# Fitting a helical minibinder to a glycerophosphoryl diester phosphodiesterase

The most distinctive residue at this site is a proline, the second of two in a row, in a surface loop of the target, a glycerophosphoryl diester phosphodiesterase. Beside the loop lie two helices bearing leucines and lysines. All structures and binding effects described here are computed, and none has been measured.

Target sequence: MDILDILKRRAVVGHRGYPVKELENTLPSLEAAIKSGADIVEADVQMTADGVVVLSHDDTLERTFGVFLNVRTATWEEVRRVTKGRVPSLREALELVAERAGVFVEVKHPEDAAAVWRVIKEAGAARWAAVISFHDQALAQVEGYKGLVYAKPPGRVLDAKKLKCHIVLPRYTLATEKAISLAHKLGLYVVVWTVNDPATAAELWKRGVDGIATDDVEAILKALGRK

Starting binder sequence: MTYRELQAVNEYLADYFADAIELLRTDPEAGRENFEEYRQYVRQLYEVLREMIEQGDPGAAADARRSLAIYRRLHRRYLGDEDDE

The two are predicted to dock like this:
């Protein structure tokens, strides 16, 4: 399985898994997305103080677990204890996915990028996982599949080319027909985020995006006629 | 970056420029924002062009220099400014 081949056939991406059904960035959420037919799952990563890459969008666990703990200053053992094992490591997440879908791994902090890439390689996931990030410095450290995430105009497809990215991930409001066409002419796949409205997803699909990241995998698959 | 890819970028930015100039006429505040976005995009391109020149391939360097000259002439004609550092 190769994640670029998945994007060539066009993809529905489960944003943080399937957070409408299961807590974001957890193994049940990733599993729910895959079982619902997601082509790719996306997960956000942080690194613990003792160097373990774990799934978490925020630096802290307050929003997701109601716990006042900063993942970045805690040990892996502390994170597991206070969440009752519900925050997985990236390795555990990759082992769960087991090549049943592609994986986008979003790096929030550039200093984590080398460790993230090492975990992807050691898990044997280099062909079906890609590193995505808002941060050029994170992407510069990765020699595998990678994508540049951006939310504000202007577009950044030229920065993506300079970084040797394979994918651009604009916020959906930036994905005009002309922007998509340019990215394609530069050999880049276009994955938009975060699209939860079925009509918006159908319009973006018609415009030619290569993927749509969503919180509600089933709703968007249905809207695109993929069930 | 190939010659065909550079052409695609130049066509895209020409449209972006034209849209920004028209918007300046009809909604000046929005036009100024759109034009600043265009300038940021051109700065991204200038970094790519600089790298093409520095990498030592004479064909790529010549293509990069031609693109640079086009943008300098375009900006001078419509803005009276130089967009180089």
């Amino acid at each position: 399985m190769d994640i670029l081949d998945i994007l060539k056939r066009r993809a529905v991406v489960g944003h943080r898994g399937y957070p409408v059904k299961e807590l974001e960035n957890t193994l049940p959420s990733l599993e729910a997305a895959i079982k619902s037919g997601a082509d790719i799952v996306e997960a956000d990563v942080q690194m613990t103080a003792d160097g373990v890459v774990v799934l978490s969008h925020d630096d802290t666990l307050e929003r997701t677990f109601g716990v006042f703990l900063n993942v970045r200053t805690a040990t892996w053992e502390e994170v597991r204890r206070v969440t009752k094992g519900r925050v997985p490591s990236l390795r555990e997440a990759l082992e769960l996915v087991a090549e049943r879908a592609g994986v986008f791994v979003e790096v929030k902090h550039p200093e984590d990028a080398a460790a993230v890439w090492r975990v992807i390689k050691e898990a044997g996931a280099a062909r079906w996982a890609a590193v995505i990030s808002f941060h050029d410095q994170a992407l510069a450290q990765v020699e595998g599949y990678k994508g540049l995430v951006y939310a504000k105009p202007p577009g950044r497809v030229l920065d993506a080319k300079k970084l040797k990215c394979h994918i651009v991930l604009p916020r959906y409001t930036l994905a005009t027909e002309k922007a998509i066409s340019l990215a394609h002419k530069l050999g880049l796949y276009v994955v938009v985020w975060t699209v939860n409205d079925p009509a918006t997803a159908a319009e973006l699909w018609k415009r030619g995006v290569d993927g749509i990241a969503t919180d509600d995998v089933e709703a968007i698959l249905k809207a695109l006629g993929r069930k | 970056m190939t010659y065909r890819e550079l052409q695609a970028v130049n066509e895209y930015l020409a449209d972006y420029f034209a849209d920004a100039i028209e918007l300046l006429r009809t909604d000046p505040e929005a036009g100024r924002e759109n034009f600043e976005e265009y300038r940021q995009y051109v700065r991204q391109l200038y970094e790519v062009l600089r790298e093409m020149i520095e990498q030592g391939d004479p064909g790529a360097a010549a293509d990069a220099r031609r693109s640079l000259a086009i943008y300098r002439r375009l900006h001078r004609r419509y803005l009276g400014d130089e967009d180089d550092e």

The binder has 85 residues, so every residue numbered above that belongs to the target. The proline is P154, in the loop running from P153 to R156.

Binder helix 1 starts with V9 against L158 and L186, A8 against K185, and Y12 across K178, A179 and L182. E5 forms a salt bridge with K161, and D15 forms one with K178. On helix 2, E37, Q40 and Y41 surround P154, with Y41 extending to G155, V157 and L158. Q44 hydrogen-bonds to the G155 backbone, L45 touches L158, and E47 pairs with K162.

Each trial makes several substitutions in the parent sequence, meaning the best design so far, so explanations involving any single substitution are inferences.

## Trial 1: D19→G, Y41→W, E51→Q

This variant ranks far worse than the parent sequence. On helix 2, W41 keeps most of the tyrosine's partners, gives up G155, reaches L182 and hydrogen-bonds to the P154 backbone. Q51 grazes K162 as the glutamate did, while G19 loses a faint contact with K178.

These contacts do not explain so large a drop. Glycine may destabilize helix 1, and removing two acids may weaken attraction to the target's lysines.

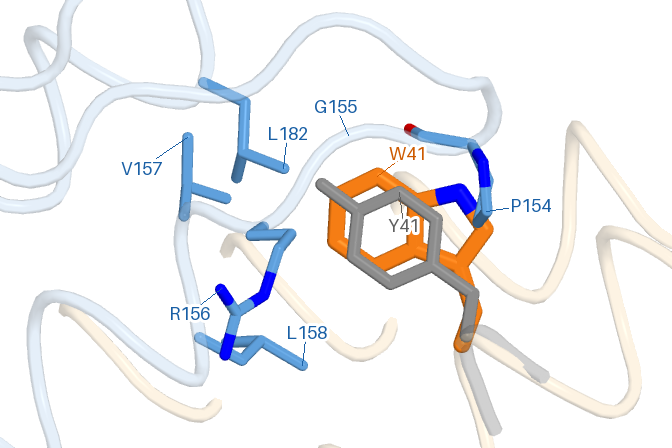
Y41→W beside target P154, V157, L158 and L182, with the old side chain gray, the new one orange and target residues blue. Here and below, any dashes link polar atoms that lie close in one sampled model; some don't hold up in repeat predictions, and the text doesn't count them.

## Trial 2: E5→K, Y16→F, L45→M

Predicted affinity decreases sharply, and the binder cannot be placed reliably on the target. In the parent sequence, E5 pairs with K161, Y16 brushes P154 and L45 touches L158. The charge reversal is the likeliest culprit because it puts a lysine where the target already offers one, though the two milder substitutions cannot be cleared.

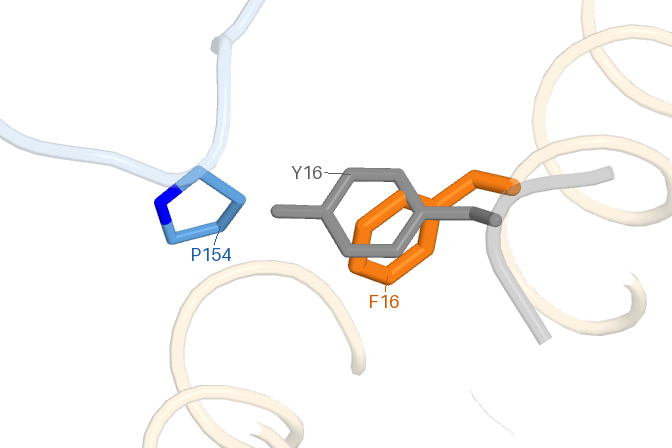
Y16→F near target P154, with the variant laid onto the earlier design's pose.

## Trial 3: Y41→R, Q44→M, E51→D

The modelled interface deteriorates greatly. R41 keeps P154 and finds a salt bridge with D159, but it leaves V157 and L158 and sits close to the like charge of R156. M44 lies against L158, D159 and K162, yet cannot make glutamine's hydrogen bond to G155. The shorter D51 loses its slight touch on K162.

E37 and Q40 also let go of the prolines, while Y12 and Y16 move onto them. This suggests a shifted binder, for which the new salt bridge is poor compensation.

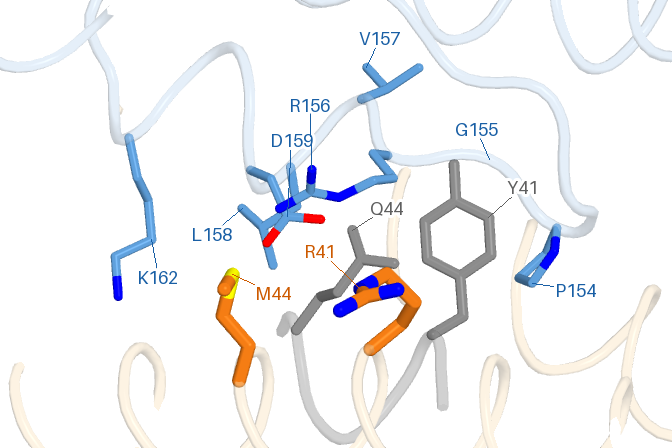
Y41→R and Q44→M with target P154, R156, L158, D159 and K162.

## Trial 4: A8→D, V9→K, Q40→R

The design ranks much worse, with no trustworthy bound arrangement. In the parent sequence, A8 rests against K185, V9 against L158 and L186, and Q40 against P154. Lysine at position 9 would push a charge between two leucines, which is probably costly. D8 might in principle pair with K185, but any such benefit fails to rescue the combination.

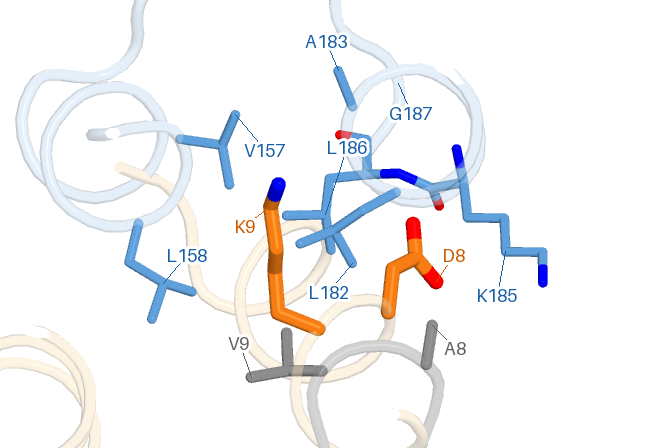
V9→K and A8→D near target L158, L182, K185 and L186, with the variant laid onto the earlier design's pose.

## Trial 5: E37→Y, Q40→E, E47→S

Predicted affinity is essentially unchanged, and the parent sequence stays. Y37 covers P153 and P154 as the glutamate did. E40 still touches P154, although its charge is near that of D159, and S47 replaces the salt bridge to K162 with a hydrogen bond.

Elsewhere, Y41 and Q44 gain backbone hydrogen bonds, while Y41 and L45 lose contact with L158. These three helix 2 positions appear tolerant, though gains and losses may be cancelling.

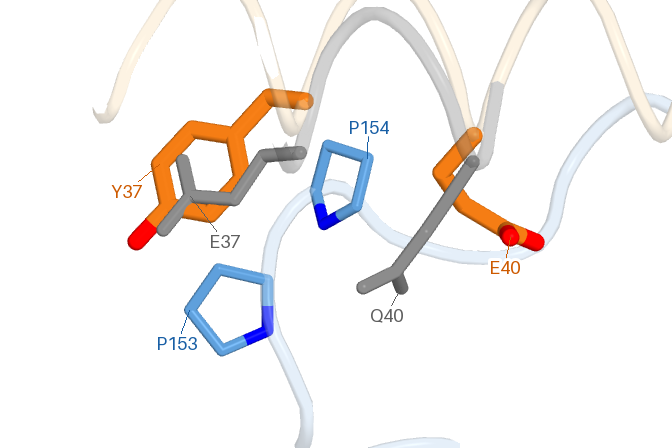
E37→Y and Q40→E beside target P153 and P154.

## Trial 6: Y12→R, Y41→R, E47→Y

Here the modelled interface deteriorates severely, and no dependable pose emerges. The substitutions remove the ring lying across K178, A179 and L182, the ring beside P154, and the acid paired with K162. The incoming arginines would sit near K178 and R156, so lost packing and charge repulsion are both plausible causes.

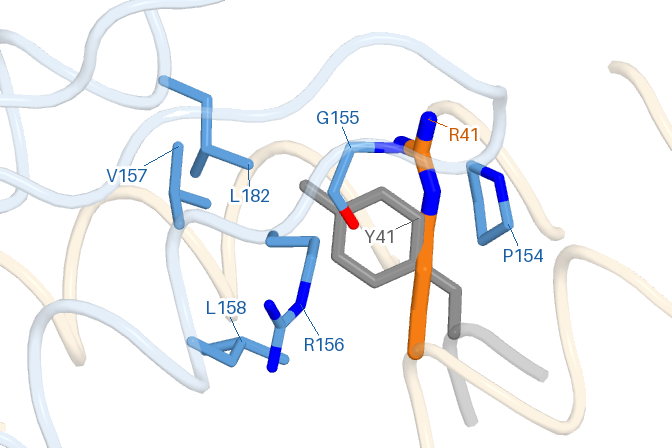
Y41→R near target P154, R156 and L158, with the variant laid onto the earlier design's pose.

## Trial 7: E5→M, Y12→Q, Q44→D

A large decrease in predicted affinity follows, with the binder's placement left uncertain. M5 cannot form the salt bridge to K161, and Q12 lacks tyrosine's broad face for covering L182. Aspartate at position 44 is shorter than glutamine, cannot donate its hydrogen bond to G155, and would bring negative charge toward D159. Any of these could contribute.

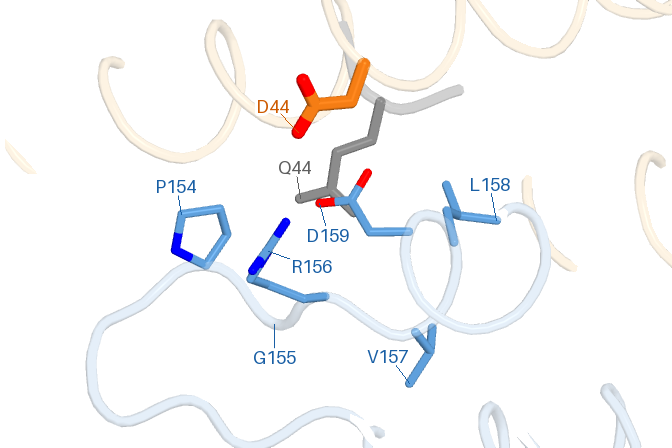
Q44→D near target G155, L158 and D159, with the variant laid onto the earlier design's pose.

## Trial 8: M1→V, E5→D, Y12→H

This combination ranks far below the parent sequence and yields no convincing complex. M1, at the binder's tip, only skims L158 and L186, so the helix 1 substitutions are the stronger suspects. D5 keeps the negative charge but has less reach toward K161 and L186. H12 keeps a ring, but a smaller, more polar one that may cover A179 and L182 poorly.

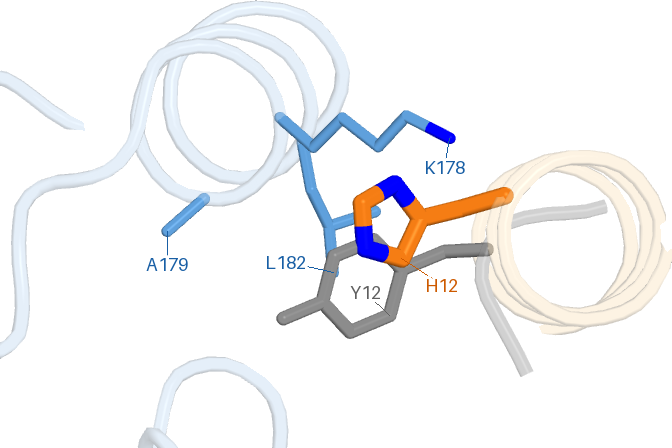
Y12→H with target K178, A179 and L182.

## Trial 9: Y12→E, Q44→F, E51→Y

Predicted affinity falls steeply, and the bound position is unresolved. E12 could be attracted to K178, but it replaces an aromatic surface with a charge next to L182. F44 cannot hydrogen-bond to the G155 backbone, and Y51 removes an acid near K162. Charge complementarity at position 12 seems insufficient, at least in this company.

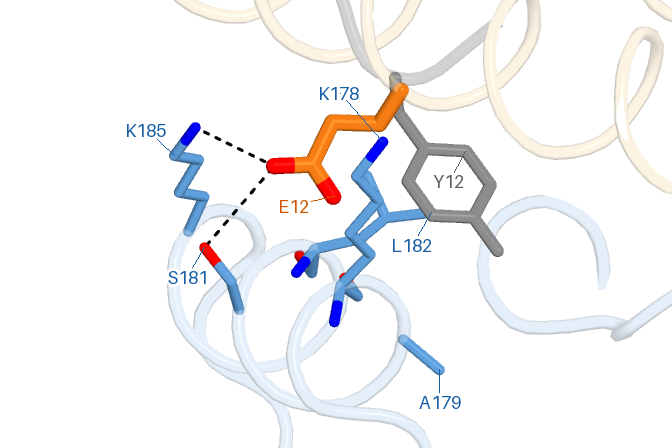
Y12→E with target K178, A179, L182 and K185.

## Trial 10: V9→A, E37→R, Y41→L

The modelled interface deteriorates markedly. A9 only grazes L158 and L182, where valine sat firmly against L158 and L186. L41 keeps P154 alone among the tyrosine's partners, and L45 also loses L158. R37 still covers both prolines, but reverses a charge near a positive patch of the target.

Thinner packing around L158 from both helices may be responsible, with the charge reversal a second candidate.

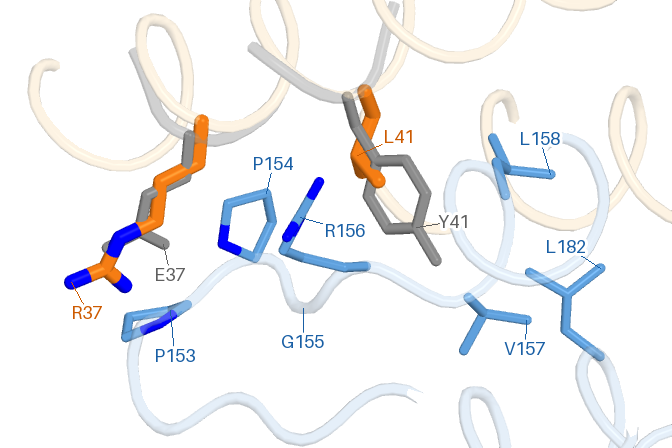
Y41→L and E37→R with target P153, P154, V157 and L158.

## Trial 11: R4→E, Y41→L, R77→E

This variant ranks better and becomes the parent sequence, carrying all three substitutions forward. L41 again touches only P154, and L45 again loses L158. This time Y16 settles against P154, while Q44 gains contact with R156 and a hydrogen bond to the L158 backbone.

Positions 4 and 77, on helices 1 and 3, make no lasting target contact before or after. Turning them acidic could help at a distance against a lysine-rich site, but that effect cannot be separated from the leucine's. Since Y41→L is shared with trial 10, the drop there probably involves V9→A or E37→R.

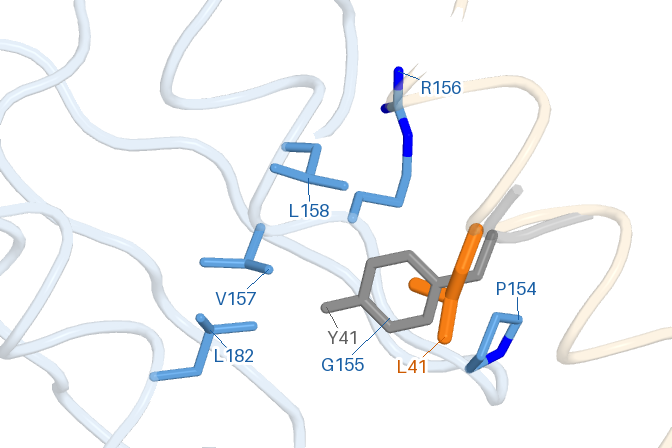
Y41→L with target P154, G155, V157 and L158.

## Trial 12: V9→L, Y12→W, L41→I

Against the new parent sequence, predicted affinity decreases greatly. W12 hydrogen-bonds to the K178 backbone and spreads over K178, S181, L182 and K185, but leaves A179. L9 only skims L158 and L182, and I41 trades P154 for a faint touch on L158.

The salt bridge to K178 passes from D15 to D19, Y16 moves from P154 to K178, and E37 loses P153. The larger side chains seem to displace helix 1, weakening the hold on the proline loop.

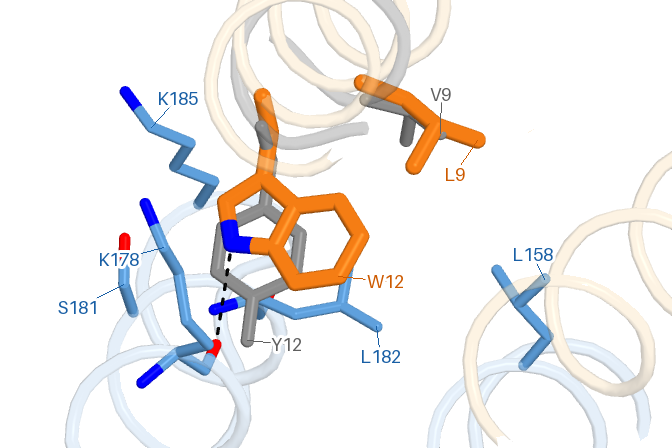
Y12→W and V9→L near target L158, K178, L182 and K185, with the old binder laid onto the new pose.

## Trial 13: Y12→L, E37→A, E51→S

The result ranks much worse. L12 retains K178 and L182 but misses A179. A37 keeps P154 but no longer reaches P153, and S51 loses its light contact with K162. Once more, D19 takes over K178 from D15 and Y16 leaves P154. A hydrophobic side chain at position 12 may not suffice, though the loss of two acids could also matter.

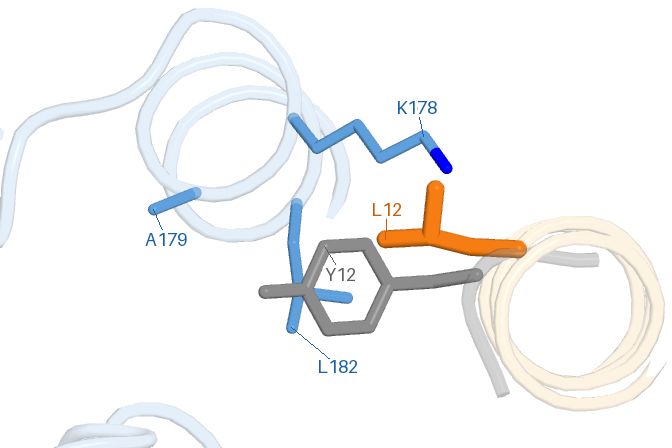
Y12→L with target K178, A179 and L182.

## Trial 14: V9→L, Y12→F, E37→Q

Conservative as these substitutions are, the modelled interface deteriorates substantially. F12, lacking only the hydroxyl, keeps K178 and L182 but loses A179. L9 contacts L158 and L182 in place of L158 and L186, while Q37 still covers both prolines.

On helix 2, Q44 loses R156 and its hydrogen bonds to the L158 and D159 backbone. Small shape changes on helix 1 may therefore alter how the whole binder sits.

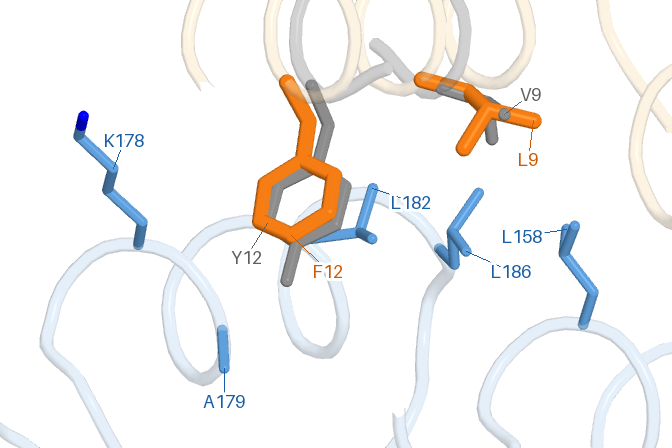
Y12→F and V9→L with target L158, K178, A179, L182 and L186.

## Trial 15: Y3→R, N34→R, V48→H

Predicted affinity increases, and all three substitutions are kept. V48, on helix 2, only brushed L158 and K162. H48 lies against L158, K161 and K162 and hydrogen-bonds to the L158 backbone, although E47 loses its salt bridge with K162.

Positions 3 and 34 have no stable target contact in either design, so histidine is the likeliest source of the gain, though it is not tested alone. The two added arginines also caution against reading trial 11 as a simple preference for negative charge.

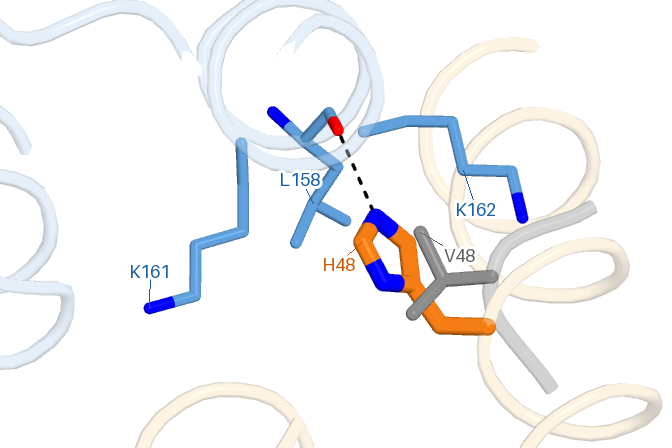
V48→H with target L158, K161 and K162.

## What this target wants from a binder

The best design is the one from trial 15. It carries Y3→R, R4→E, N34→R, Y41→L, V48→H and R77→E, ranks better than the start, and has a confidently predicted interface.

Final binder sequence: MTREELQAVNEYLADYFADAIELLRTDPEAGRERFEEYRQLVRQLYEHLREMIEQGDPGAAADARRSLAIYRRLHREYLGDEDDE

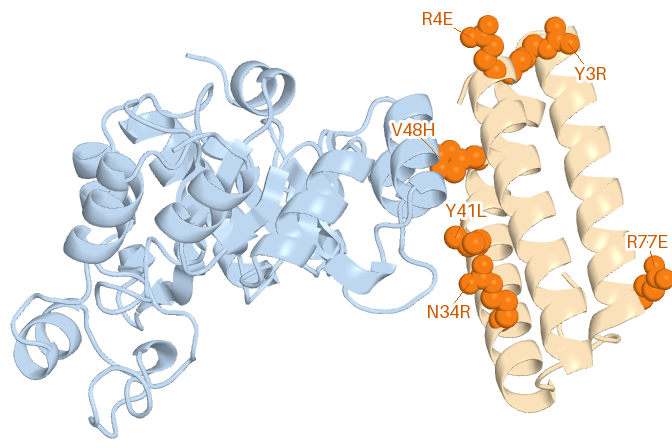
The final complex, with the target pale blue, the binder pale orange and side chains that differ from the start shown as orange spheres.

On helix 1, the predictions favor valine at position 9, against L158 and L186, and tyrosine at position 12, across K178, A179 and L182. Every variant replacing either ranks far worse, though always with other substitutions present. Acids suit the surrounding lysines: in the final model E5 pairs with K161, D15 with K178, and E51 on helix 2 with K162.

Around P154, the favored design offers the packing surfaces of Y16, E37, Q40 and L41, with apparent room for variation at positions 37 and 40. Further along helix 2, the predictions favor side chains that both pack and hydrogen-bond to the target's backbone, as Q44 does with G155, L158 and D159, and H48 with L158.

The predictions argue against resizing positions 9 and 12, putting charge against the leucines, and replacing E5 or Q44. They also disfavor positive side chains that directly face R156 or the lysines.